The target is a nuclear transport factor 2 family protein from Defluviimonas, possibly one domain of it: MTKLISAIVLPLAFVCEASAQESTEDVLMANLRGVGALDVDQILATYDDEATLITPTKIYSGRDAIRDFYEEFVQEFSQPDITMNSDGMNISGNTALLIWSGESPRNIYEYATETYIVESGKIVRHSFAGKITPKQ

The starting binder is a nanobody, numbered sequentially along its chain: QVQLQESGGGLVQAGGSLRLSCAASGTTIRDYAGGWYRQAPGKEREFVATISPSGGTLYADSVKGRFTISRDNAKNTVYLQMNSLKPEDTAVYYCAVLYRFGTAERYWGQGTQVTVSS

The site includes target residues G36 to D39, a helical stretch from V74 to S78, and a loop leading into the strand T83 to N85. Initially, the binder's CDR2 meets target D39, its framework meets target S78 and P80, and CDR3 lies along the strand. All structures and outcomes here are predictions, with no measurement behind them.

Problem. In what direction, if any, would S52→N, F101→W and T103→F move predicted binding? In CDR2, S52 hydrogen-bonds to target D39. In CDR3, F101 packs against target L32, V35, M84, L98 and W100, while T103 grazes M84.

Solution. Downward, by prediction. N52 bonds to the target's L38 backbone instead, F103 still only grazes, and W101 has no steady contact. Losing that hydrophobic packing may contribute.

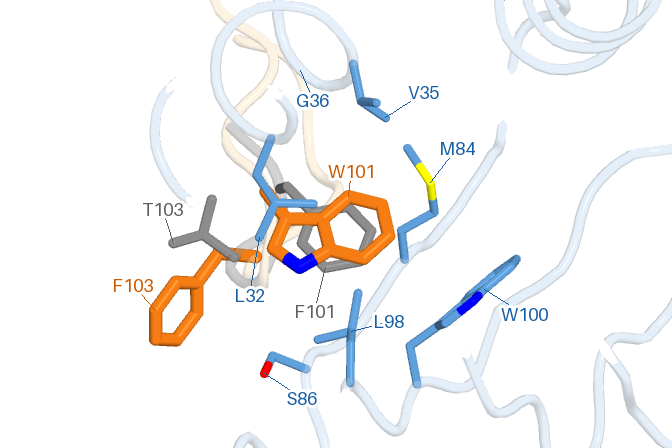
F101→W and T103→F near target L32, V35 and M84, with old side chains gray, new ones orange and target residues blue. In every panel, a dashed line is a polar contact in that particular model; some don't hold up in repeat predictions, and the text doesn't count them.

Problem. Would S52→L and Y99→W likely compromise the binder's modelled hold? S52 bonds to target D39, and Y99 in CDR3 brushes target G36.

Solution. Yes, the predicted hold is far weaker, with no reliable pose. Leucine cannot replace serine's side-chain hydrogen bond, though tryptophan's bulk could also matter.

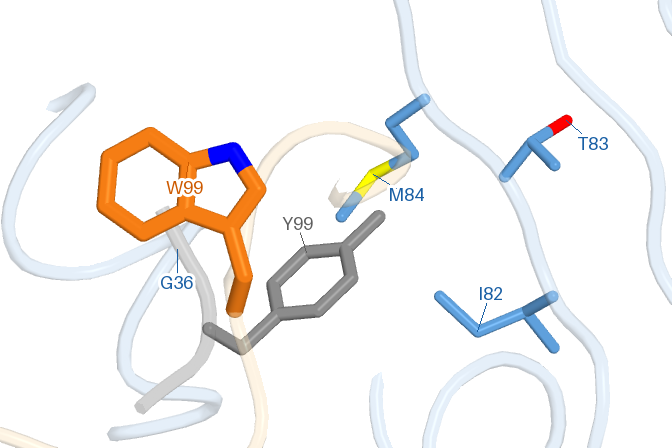
Y99→W overlaid on the earlier pose, near target G36 and M84.

Problem. Claim: the variant with L58→F and R106→W is predicted to bind better than the starting design. Agree or disagree? L58 in CDR2 packs against target V74 and Q75, and R106 in CDR3 bonds to the target's F77 backbone.

Solution. Agree, its predicted binding is better, and it becomes the incumbent. F58 keeps only target Q75. W106 packs against target L38 and I82 and bonds to the F77 and Q79 backbones, plausibly because indole offers both a nonpolar face and a donor. Binder T50 and T103 gain hydrogen bonds to target S78 and N85 respectively, while F101 loses target L32, V35 and M84.

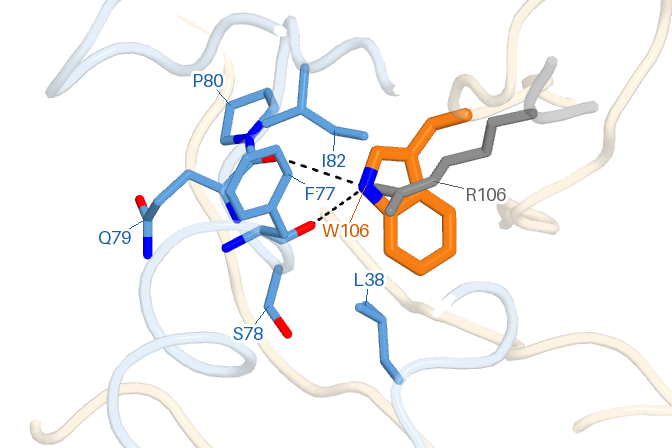
R106→W among target L38, F77, Q79 and I82.

Problem. Is the combination F58→L, Y99→S, R100→Y and A104→I harmful or helpful? F58 touches target Q75. In CDR3, Y99 has no steady partner, R100 grazes target N85 and S86, and A104 packs against target M84, pairing backbones with it.

Solution. Helpful, the prediction says, and all four mutations carry forward. The restored L58 regains target V74, S99 stays unengaged, and Y100 brushes target G36. I104 keeps alanine's contacts and may cover the methionine better, but no mutation can be credited alone.

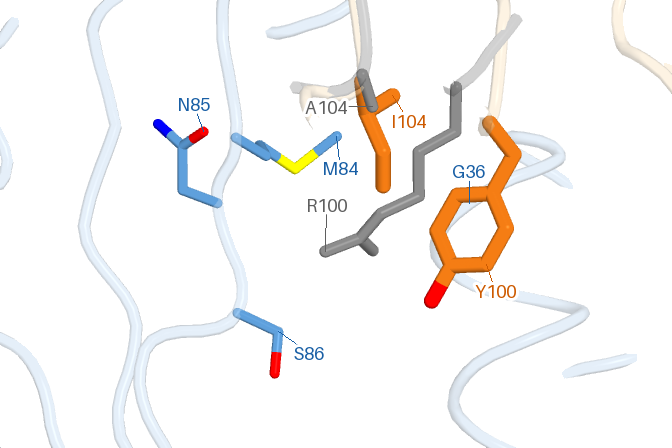
A104→I and R100→Y near target G36, M84 and N85.

Problem. Are S52→T, Y100→F, T103→L and W106→E an upgrade for computed binding? S52 bonds to target D39, Y100 brushes target G36, T103 engages target T83 and N85, and W106 contacts target L38, I82, F77 and Q79.

Solution. No, they are a large predicted downgrade, and the pose shifts. T52 keeps its bond, and F100 gains target L38, I82 and M84 plus a backbone bond to G36. But L103 and E106 have no steady partners, and binder T50 loses target S78. These losses probably outweigh the gains.

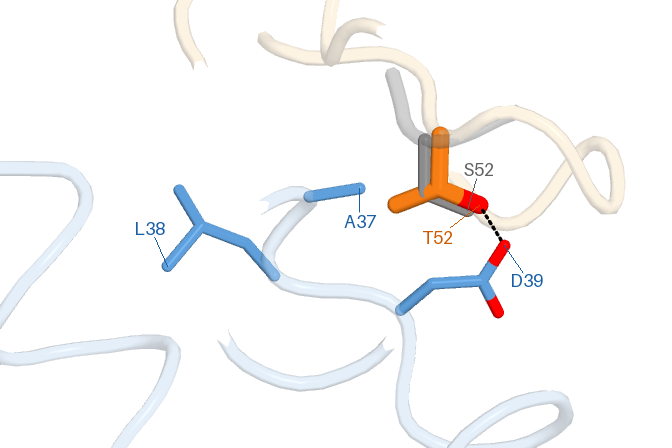
S52→T beside target A37, L38 and D39.

Problem. Which way, if any, would R30→S, Y32→K and G34→L move expected binding? None of these CDR1 residues steadily touches the target.

Solution. Upward, as modelled, making this variant the incumbent. The new residues make no steady contact either, so contacts do not explain the gain. An effect on loop shape is conceivable.

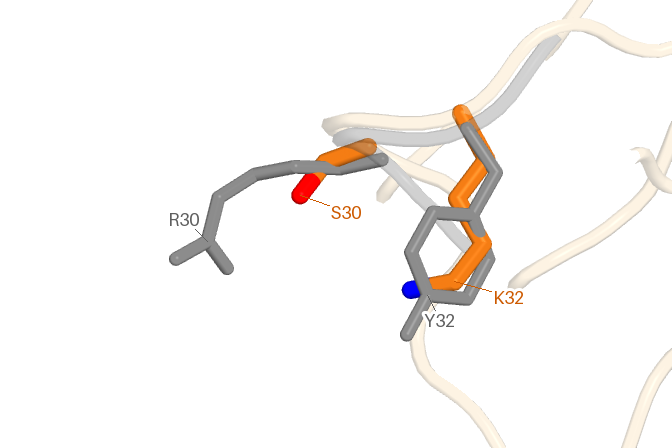
Y32→K and R30→S, with no target residue close enough to draw.

Problem. Would A33→W and T50→Q likely loosen the modelled hold? A33 in CDR1 packs against target A37 and L38, and T50 in CDR2 bonds to target S78.

Solution. Yes, severely by prediction, leaving no dependable pose. Both replacements are larger, so crowding is a reasonable guess.

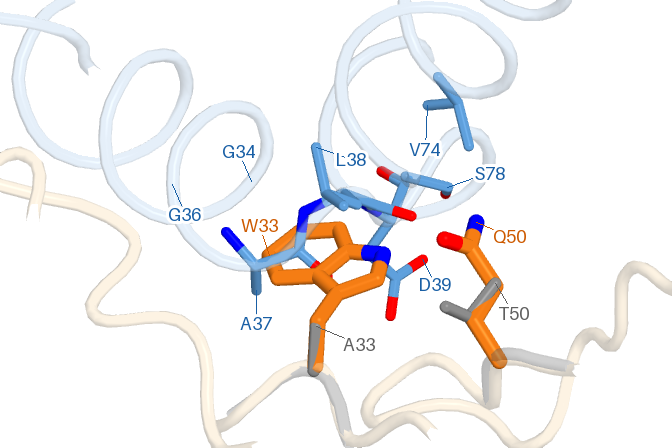
A33→W and T50→Q overlaid on the earlier pose, near target A37, L38 and S78.

Problem. Claim: D31→N, S52→E, S54→A and I104→T make a better predicted binder than the incumbent. Agree or disagree? D31 in CDR1 grazes target A37, both CDR2 serines bond to target D39, and I104 lies against target M84.

Solution. Disagree; predicted binding is far worse, and the placement is uncertain. Removing both hydroxyls and putting a negative charge beside the target's aspartate probably contributes.

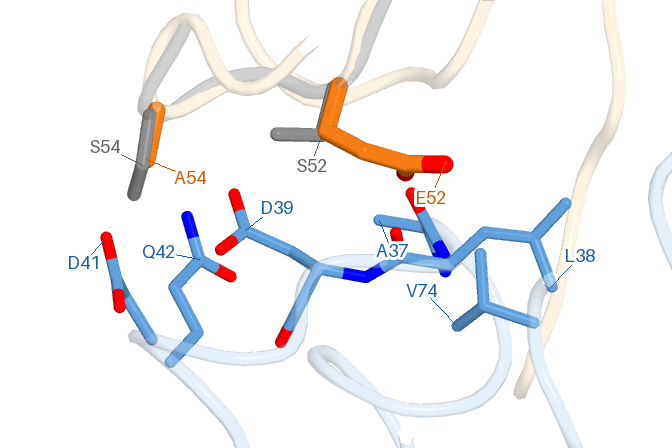
S52→E and S54→A overlaid on the earlier pose, around target D39.

Problem. Do T103→Q and W106→H harm or help? T103 packs against target T83 and N85, bonding to the latter. W106 covers target L38 and I82 and bonds to the target's backbone.

Solution. They do great harm, in the prediction. Q103 retains only packing on target N85, and H106 only on target I82. Binder Y37 and T50 also lose interactions with target S78. Both new residues can donate hydrogen bonds, but apparently lack the geometry needed here.

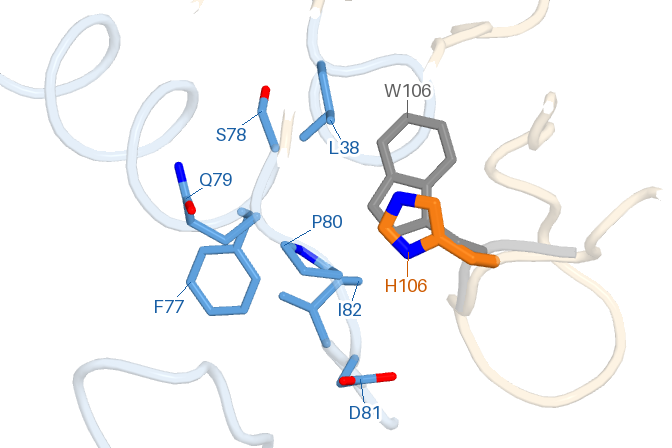
W106→H near target L38, F77, Q79 and I82.

Problem. Is the variant with A33→I, S54→G and L58→R an upgrade? A33 meets target A37 and L38, S54 bonds to target D39, and L58 rests on target Q75.

Solution. No, it is a steep computed downgrade without a trustworthy pose. Crowding at binder position 33, the missing hydroxyl or the added charge could each be responsible.

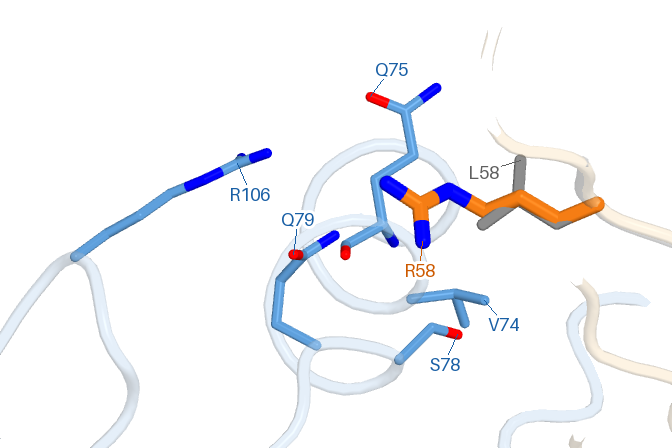
L58→R overlaid on the earlier pose, near target V74 and Q75.

Problem. In what direction, if any, would T50→N, P53→G, L58→I and G102→R move computed binding? T50 bonds to target S78, P53 in CDR2 packs against target A37 and D39, L58 touches target Q75, and G102 in CDR3 grazes target N85.

Solution. Sharply downward, by prediction. N50 keeps its bond, G53 trades packing for a backbone bond to target A37, I58 merely brushes target V74 and S78, and R102 still only grazes. Lost packing and a floppier CDR2 may explain the drop.

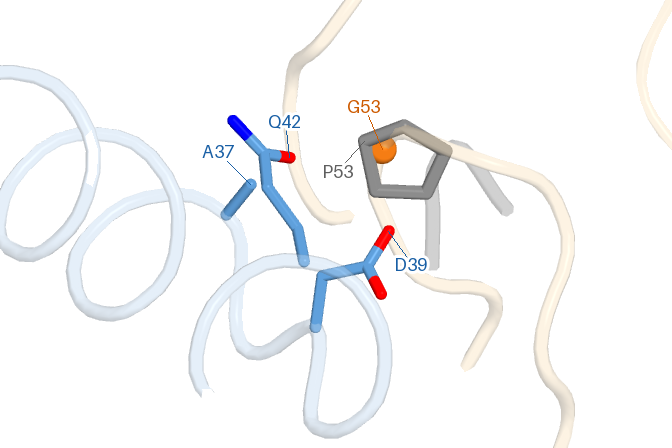
P53→G near target A37, D39 and Q42.

Problem. Would S52→L, S54→Q and I104→Q likely compromise the predicted hold? The serines bond to target D39, and I104 packs against target M84.

Solution. Yes, the expected hold is far weaker, and no pose is convincing. The mutations plausibly disturb both the polar grip on the aspartate and the nonpolar fit against the methionine.

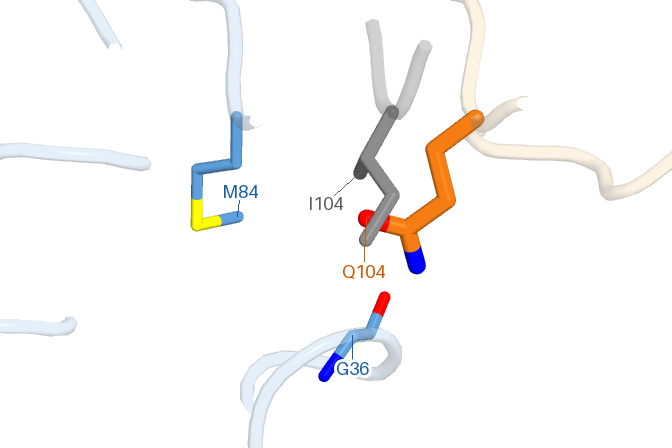
I104→Q overlaid on the earlier pose, near target G36 and M84.

Problem. Claim: S52→N, T103→S, I104→F and W106→T are expected to beat the incumbent. Agree or disagree? The old residues engage, in order, target D39, T83 and N85, M84, and the patch around L38 and I82.

Solution. Disagree; the variant is predicted to bind worse. N52 again bonds to the target's L38 backbone, and F104 keeps target M84 while adding I82. However, S103 barely reaches the strand, T106 has no steady contact, and binder Y37, T50 and W108 lose interactions. The extra packing seemingly cannot compensate.

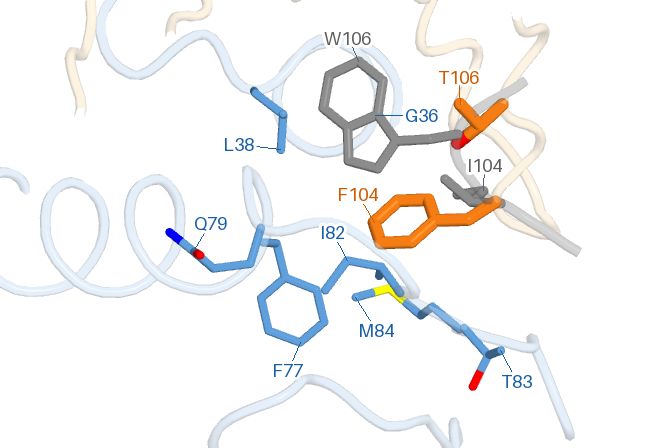
I104→F and W106→T near target L38, I82 and M84.

Problem. Are G56→S and E105→R harmful or helpful? G56 in CDR2 has no steady partner, and E105 in CDR3 skims target I82 and T83.

Solution. Neither, apparently: predicted binding is about equal, and the incumbent stays. S56 just reaches target D41 and R105 skims target I82. Both probably lie too peripherally to matter much.

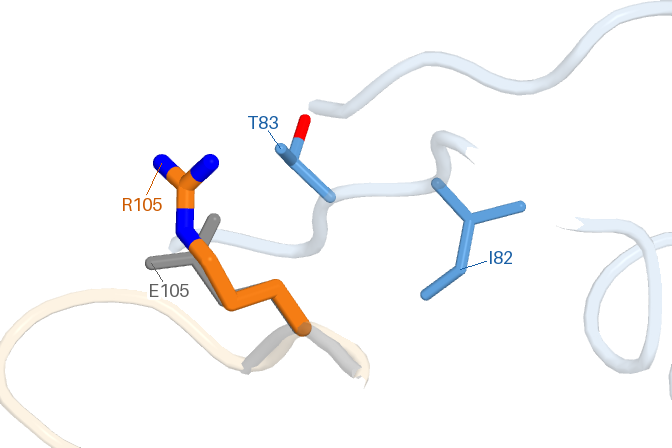
E105→R beside target I82 and T83.

Problem. Are A33→V and I104→S an upgrade? A33 sits against target A37 and L38, and I104 against target M84.

Solution. No, they are a large predicted downgrade, with no credible pose. Valine may crowd a tight spot, or serine may suit the methionine poorly.

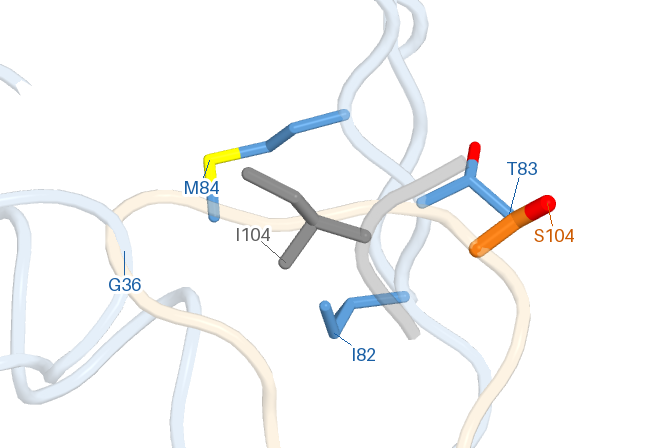
I104→S overlaid on the earlier pose, near target I82 and M84.

The best design carries R30→S, Y32→K, G34→L, Y99→S, R100→Y, A104→I and R106→W. Its predicted binding is far better than the start's, with a confidently modelled interface: QVQLQESGGGLVQAGGSLRLSCAASGTTISDKALGWYRQAPGKEREFVATISPSGGTLYADSVKGRFTISRDNAKNTVYLQMNSLKPEDTAVYYCAVLSYFGTIEWYWGQGTQVTVSS

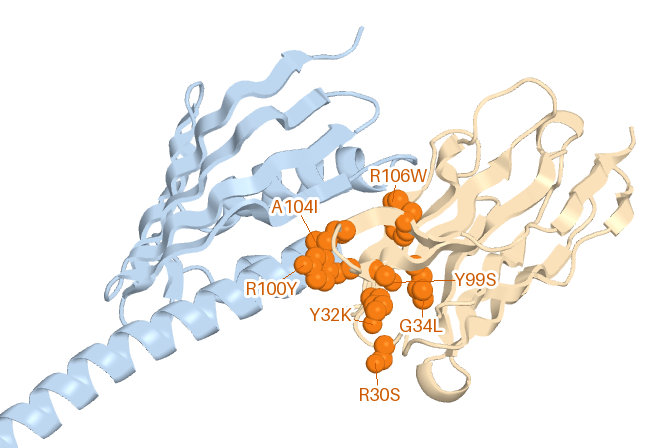
The final complex, with target pale blue, binder pale orange and changed side chains as orange spheres.

The predictions favor tryptophan at binder position 106, covering target L38 and I82 while bonding to nearby backbone. They favor a nonpolar residue at 104, pairing backbones with target M84, and threonine at 103 for target T83 and N85. In CDR2, they favor serines at 52 and 54 around target D39, with proline between them, T50 bonding to target S78 and L58 against target Q75. Binder Y37, F47 and W108 supply aromatic packing around target S78 and P80.

They disfavor anything larger than alanine at binder position 33, polar residues at 104, and replacing the two serines or W106. Because every variant combines mutations, each of these preferences remains an inference.